# Minibinder edits against N-(5'-phosphoribosyl)anthranilate isomerase

The target is N-(5'-phosphoribosyl)anthranilate isomerase from Mycobacteriales.

Target sequence: MTVRAKVCGIRSAADLETAVSAGADAVGFISGTTHFSEDALTAEAAAWLSESTPSFVNRVLVTHLEEAHAILELADRIGADTIQVHGLVDTPTLRAVHAAARGRTIVRAVHVTGADAVARALDIAVDCDAVLLDSRTTDRLGGTGRTHDWAVSARIVRELALIGRPVILAGGLTADNVDEAIEAVRPFGVDVNSGVETETGDKDFAACAAFVKTAHEHEPGYPVPVPRPRGRGLQPSGSPR

Starting binder sequence: MSKKEKDELFLKKMKESFLPRVKKIMKLYEEKKGNLNKEEKKEVIELYQMYMFLKRNAGYENEKIEEVFKKVL

Folding the sequences together gives this model.
Amino acid sequence: MTVRAKVCGIRSAADLETAVSAGADAVGFISGTTHFSEDALTAEAAAWLSESTPSFVNRVLVTHLEEAHAILELADRIGADTIQVHGLVDTPTLRAVHAAARGRTIVRAVHVTGADAVARALDIAVDCDAVLLDSRTTDRLGGTGRTHDWAVSARIVRELALIGRPVILAGGLTADNVDEAIEAVRPFGVDVNSGVETETGDKDFAACAAFVKTAHEHEPGYPVPVPRPRGRGLQPSGSPR
Amino acid sequence: MSKKEKDELFLKKMKESFLPRVKKIMKLYEEKKGNLNKEEKKEVIELYQMYMFLKRNAGYENEKIEEVFKKVL
Repeated sequence: MTVRAKVCGIRSAADLETAVSAGADAVGFISGTTHFSEDALTAEAAAWLSESTPSFVNRVLVTHLEEAHAILELADRIGADTIQVHGLVDTPTLRAVHAAARGRTIVRAVHVTGADAVARALDIAVDCDAVLLDSRTTDRLGGTGRTHDWAVSARIVRELALIGRPVILAGGLTADNVDEAIEAVRPFGVDVNSGVETETGDKDFAACAAFVKTAHEHEPGYPVPVPRPRGRGLQPSGSPR
Repeated sequence: MSKKEKDELFLKKMKESFLPRVKKIMKLYEEKKGNLNKEEKKEVIELYQMYMFLKRNAGYENEKIEEVFKKVL
């Protein structure tokens, strides 16, 4: 099995076609934000793009909503296969989303700002199916974040492997740095948004294809997750509906 | 229907829904001298999302509407 590749921030039919044609394992639709966001879609637009996504490509709702019922209702409306919970969600809310997932995969996002992220990832891992690490650092050399704090992310991968929880690495990835990031972190998957876009913000086919190809040339640092306790589709790939 | 025809119909319907809503919020913005409440600001955010989707997918552009978004957002 090779490292999975997700292309996030799909905002148009052209972006969807680009990501799918590049071989992405998953595509992300950002919808349900608590703040103004350049990448966010209305529920109607996200639903339409989701419906246009071909079989065997996992459709990920990326949401900042903070209420379990609102998250689940939006996921239903969009027809998502996976819910990436990115907002300020407490443990009871995350448990409620997970319990009512109805065969969806629940990914909890964790911001990696320092070594305390290890404890936070371990704390939430039992209440979701996978953890996404938004590991972005600023440095004096260019602010790309390409090599900073991947050590913390690598530690999270090793710790979560002990309890059978896959990790998706995100934050500042590009076609140029993803090889180094995978070597350092050994994640289950990698996620990219603006790092594969043109200057106009459209997804670039060559960048998407290079990103996906690089991910698919690597193996993850731990075996496939154990069978889920209930209500989930196929793992590690998403199920069509 | 073809995928192209379905796509065009979807975008057309979104634009038809968008235009009267944005006209209403522009009038309200002027009447209230920019003092929109929480619900009205949420409407502006949703309309901005619709506008950007129409721009990216249908090439729709409107300078008057963009000016309103710059003032509110």

All structures and binding effects described here are computed predictions, not laboratory measurements.

Mutant 1. Changing binder F to V at position 10 and E to R at position 46 is expected to reduce affinity relative to the starting design. In helix 1, F10 lies against target E44 and W48, whereas the shorter valine reaches only W48, and nearby packing rearranges. Position 46, in helix 2, only grazes target T42 either way. The lost ring is the likelier cause, though the edits are not separated. Neither is kept.

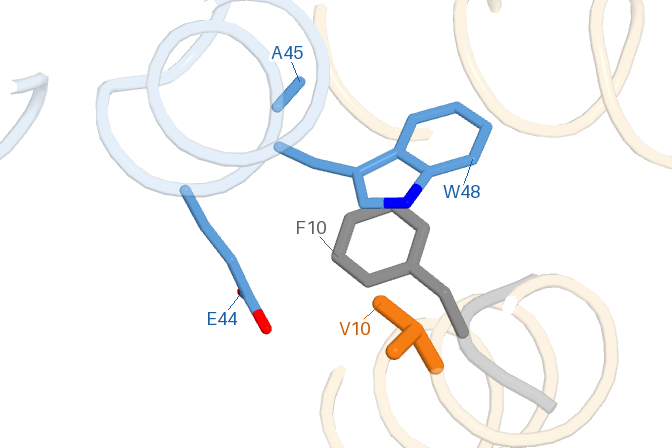
F to V at position 10 beside target E44, A45 and W48, with the old side chain gray, the new one orange and target residues blue. In every panel, a dashed line is a polar contact in that particular model; the text follows the consensus of the predictions, so the two can differ.

Mutant 2. With M to A at position 14 and Y to F at position 48, computed binding stays about the same. Alanine gives up the methionine's packing on target A45. Binder F48 still rests on target F36 but, lacking a hydroxyl, loses the hydrogen bond to target E38. New contacts from helix 2 to target F36 and T42 may compensate. The starting design stays in place.

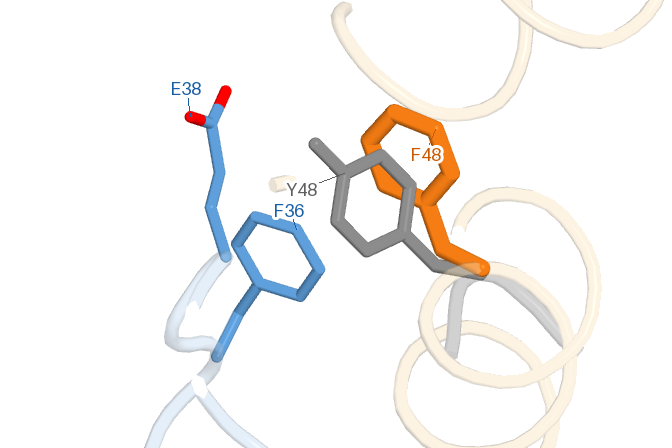
Y to F at position 48, with target F36 and E38.

Mutant 3. The pair D to K at position 7 and E to S at position 46 is predicted to be tolerated, with no clear gain. Lysine keeps the aspartate's contact with target W48 and adds target A13, while position 46 remains marginal. Binder N57 loses its hydrogen bond to the backbone of target R11. A negative charge at position 7 appears unnecessary. The edits are not carried forward.

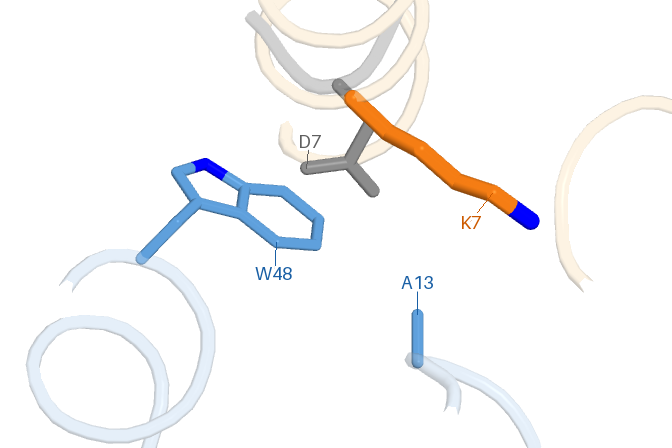
D to K at position 7, with target A13 and W48.

Mutant 4. Editing S to K at position 17 is expected to enhance affinity. The serine, in helix 1, has no lasting contact with the target, but the longer, positively charged lysine forms a salt bridge with target E44. This pairing probably outweighs the hydrogen bond from binder N57 to the target R11 backbone, which is lost here too. The mutant becomes the best design so far.

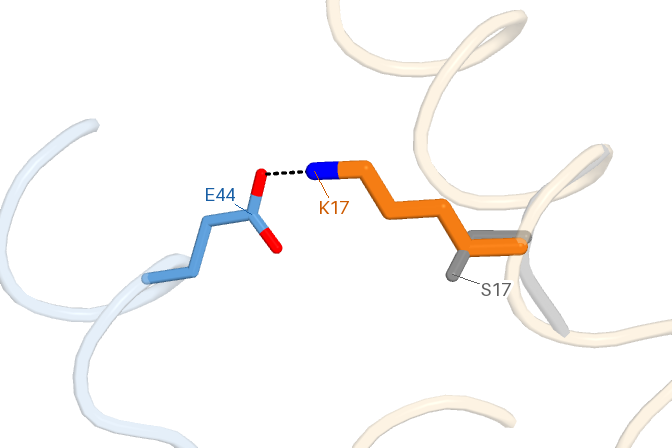
S to K at position 17, with target E44.

Mutant 5. When D to E at position 7 is combined with N to I at position 57, the modelled interaction gets much weaker. In the best design so far, D7 touches target W48, while N57 sits against target S12 and hydrogen-bonds to the backbone of target A13. The mutant cannot be placed reliably on the target. Isoleucine's side chain cannot make that hydrogen bond, a plausible but unisolated cause. Both edits are dropped.

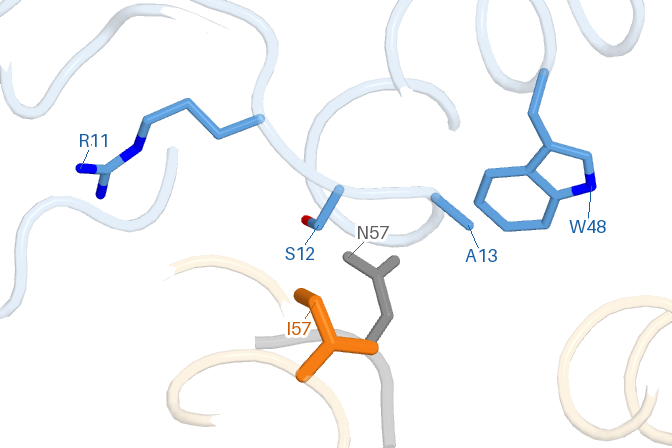
N to I at position 57, with target R11, S12, A13 and W48.

Mutant 6. Q to F at position 49 is predicted to diminish binding sharply. The glutamine, in helix 2, lies against A40 in a target loop, and with phenylalanine no dependable binding arrangement emerges. A rigid, nonpolar ring may be too bulky for a space that suits a flexible amide. Q49 is retained.

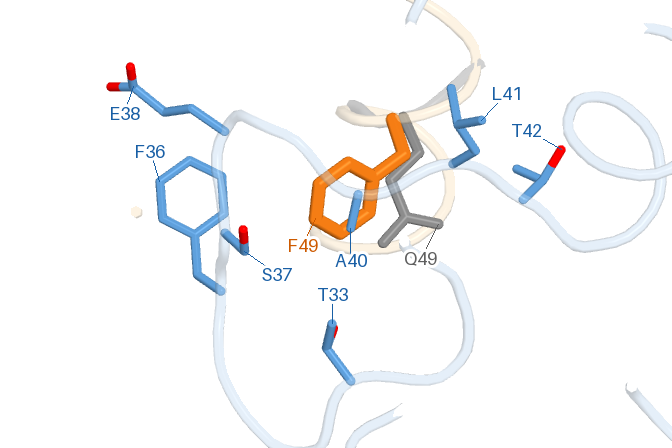
Q to F at position 49, overlaid on the earlier design's pose, with target T33, F36, S37, E38, A40, L41 and T42.

Mutant 7. After F to W at position 10 and R to K at position 56, computed binding goes down steeply. Tryptophan still contacts target E44 and W48. Lysine, however, loses the arginine's packing on target R11 and its hydrogen bond to the target E38 backbone. The binder shifts, and its L73 leaves target F36. Either the missing guanidinium group or the larger ring could be responsible, and neither edit is kept.

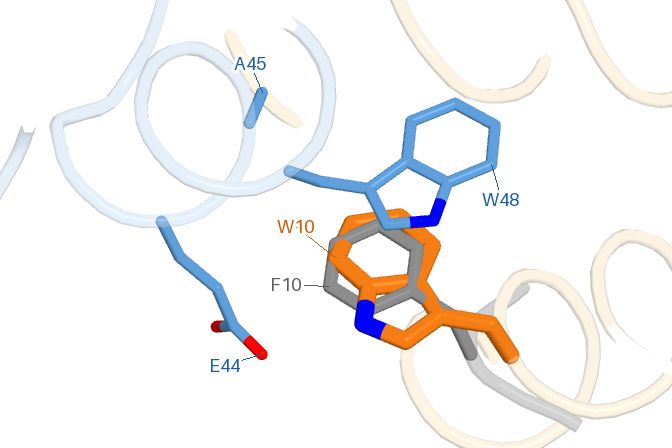
F to W at position 10, with target E44, A45 and W48.

Mutant 8. Together, R to E at position 56 and N to I at position 57 are predicted to be severely damaging. Binder R56 lies near the like charge of target R11, so glutamate might seem a better partner. Yet the edits replace two residues that hydrogen-bond to the target backbone, at E38 and A13, which may matter more. The mutant's placement is too uncertain to show new contacts, and it is set aside.

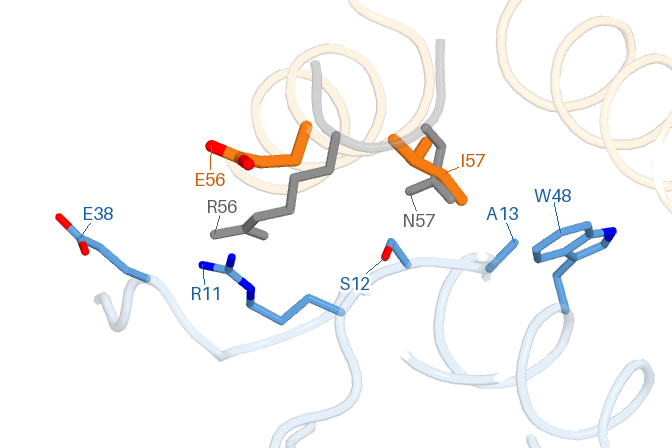
R to E at position 56 and N to I at position 57, with target R11, S12, A13, E38 and W48.

Mutant 9. Pairing D to E at position 7 with R to E at position 56 is expected to reduce affinity greatly. Although binder N57 is intact, there is again no trustworthy pose. Losing the arginine's contacts with target R11 and E38 may be the reason, but a longer acid beside target W48 could also contribute. Both edits are discarded.

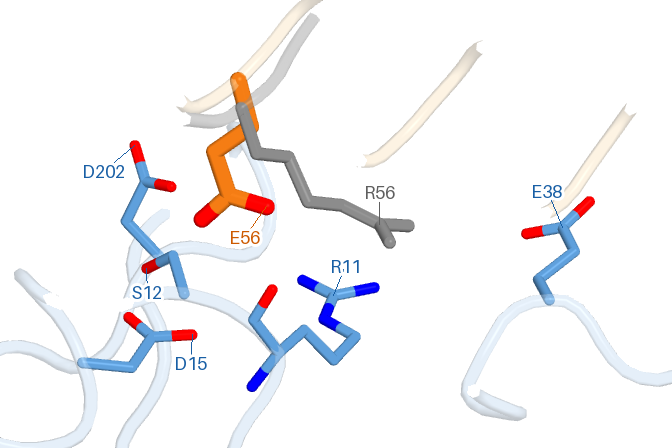
R to E at position 56, overlaid on the earlier design's pose, with target R11, S12, D15, E38 and D202.

Mutant 10. With V to F at position 72 and L to M at position 73, the modelled interaction gets stronger. V72, in helix 3, has no persistent target contact, whereas phenylalanine reaches target F36, and methionine preserves the leucine's contact with that ring. Binder V44 also meets target F36, binder I45 meets target H35, and binder Q49 hydrogen-bonds to target T33. Fuller burial of the target's aromatic ring probably helps, though neither edit can be credited alone. Both join K17 in the best design so far.

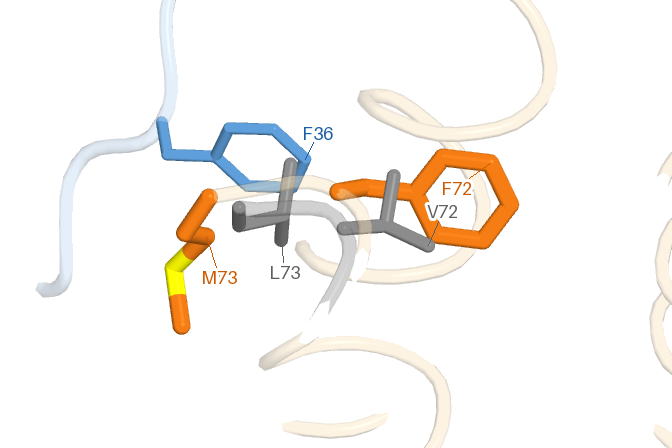
V to F at position 72 and L to M at position 73, with target F36.

Mutant 11. L to K at position 9 leaves computed binding essentially unchanged. Neither side chain engages the target steadily, which probably explains why adding a charge at this helix 1 site matters little. The edit is not adopted.

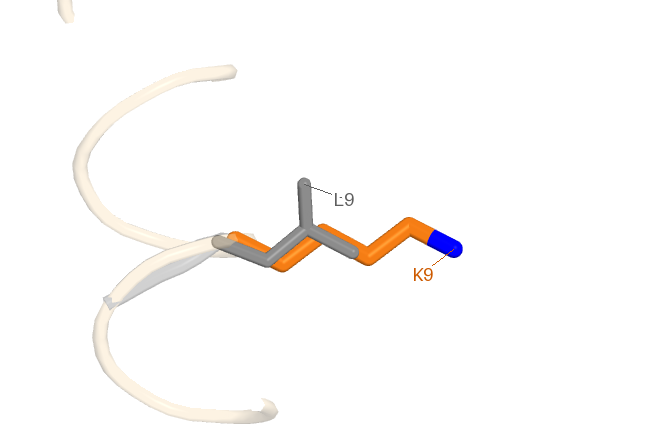
L to K at position 9, with no target residue close enough to draw.

Mutant 12. The combination of M to F at position 14 and V to F at position 68 is predicted to boost binding. In the best design so far, M14 touches target E44 and A45, and F14 touches the same pair. Position 68, in helix 3, has no stable target contact before or after. The contacts do not explain the gain, though a better surface fit or firmer packing within the binder is possible. Both edits are carried forward.

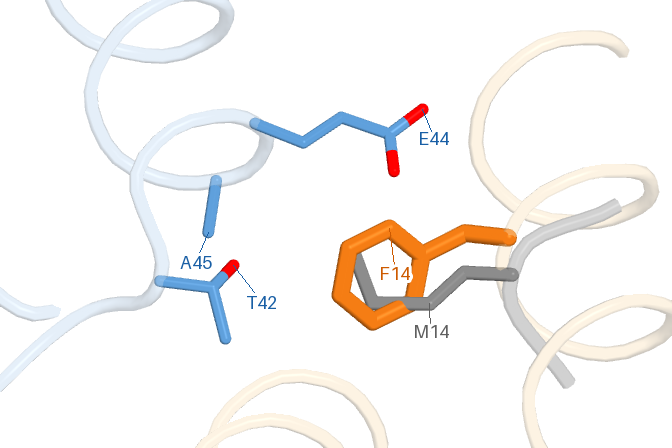
M to F at position 14, with target T42, E44 and A45.

Mutant 13. Changing K to L at position 71 is expected to have little effect on affinity. Although next to binder F72, this position makes no consistent target contact as either residue, so the added hydrophobic surface apparently finds no partner. K71 stays.

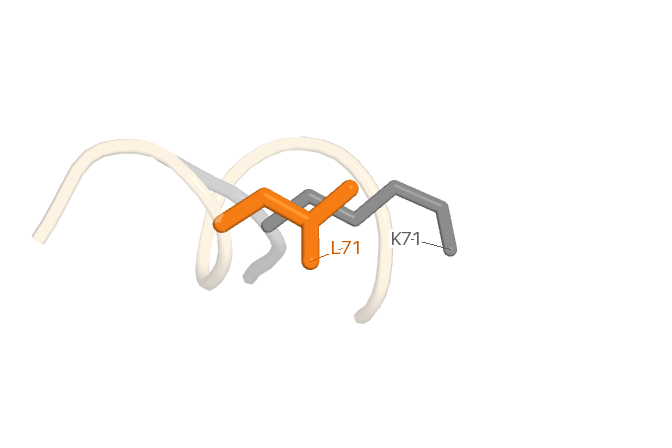
K to L at position 71, with no target residue near enough to show.

Mutant 14. On changing F to L at position 10, the modelled interaction gets far weaker. Like valine in mutant 1, leucine keeps target W48 but loses target E44. New contacts elsewhere, including a hydrogen bond from binder D7 to target W48, do not make up for it. This single edit suggests that smaller aliphatic side chains cannot span the two target residues as the ring does. F10 is retained.

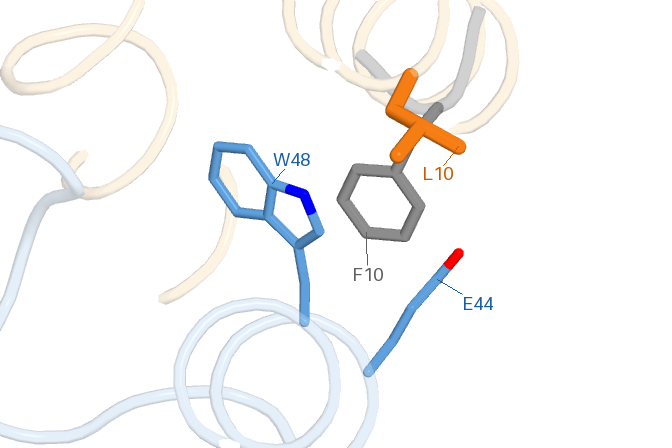
F to L at position 10, with target E44 and W48.

Mutant 15. F to L at position 53 is predicted to be tolerated, leaving binding about level. From helix 2, F53 covers target A45, W48 and L49, and leucine keeps the first two. Binder D7, L11 and N57 gain contacts with target W48, perhaps offsetting the loss. An aromatic ring seems dispensable here, but the edit is not taken up.

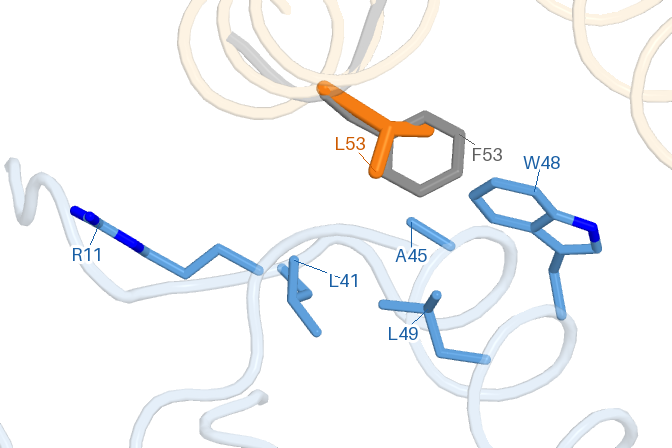
F to L at position 53, with target R11, L41, A45, W48 and L49.

The best design overall is mutant 12, which is predicted to bind far better than the starting design. It carries M to F at position 14, S to K at position 17, V to F at positions 68 and 72, and L to M at position 73.

Final binder sequence: MSKKEKDELFLKKFKEKFLPRVKKIMKLYEEKKGNLNKEEKKEVIELYQMYMFLKRNAGYENEKIEEFFKKFM

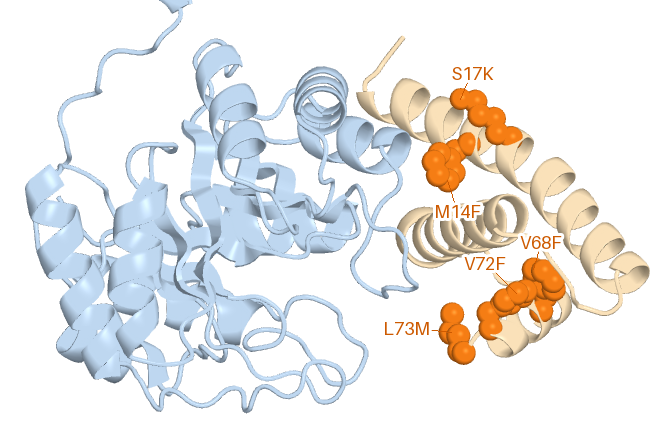
The whole final complex, with the target pale blue, the binder pale orange and side chains that differ from the start as orange spheres.

Against the target helix bearing E44, A45, W48 and L49, the predictions favor hydrophobic coverage plus a complementary charge. On the binder, this means phenylalanine at position 10, phenylalanine or leucine at 53, and lysine at 17 to pair with target E44. Phenylalanine at 14 is favored together with phenylalanine at 68, with their separate contributions unknown.

Along the target loops, the predictions favor surrounding target F36 with nonpolar and aromatic side chains, here binder V44, I45, Y48, F72 and M73. They also favor keeping the polar binder residues Q49, R56 and N57. In the final model, Q49 hydrogen-bonds to target T33, R56 lies against target R11, and N57 hydrogen-bonds to the backbone of target R11 and A13.

The clearest edits to avoid, as modelled, are a smaller aliphatic residue at binder position 10 and a bulky ring at 49. Replacing R56 or N57 also looks risky, as do tryptophan at 10 and glutamate at 7, although these appear only in paired edits.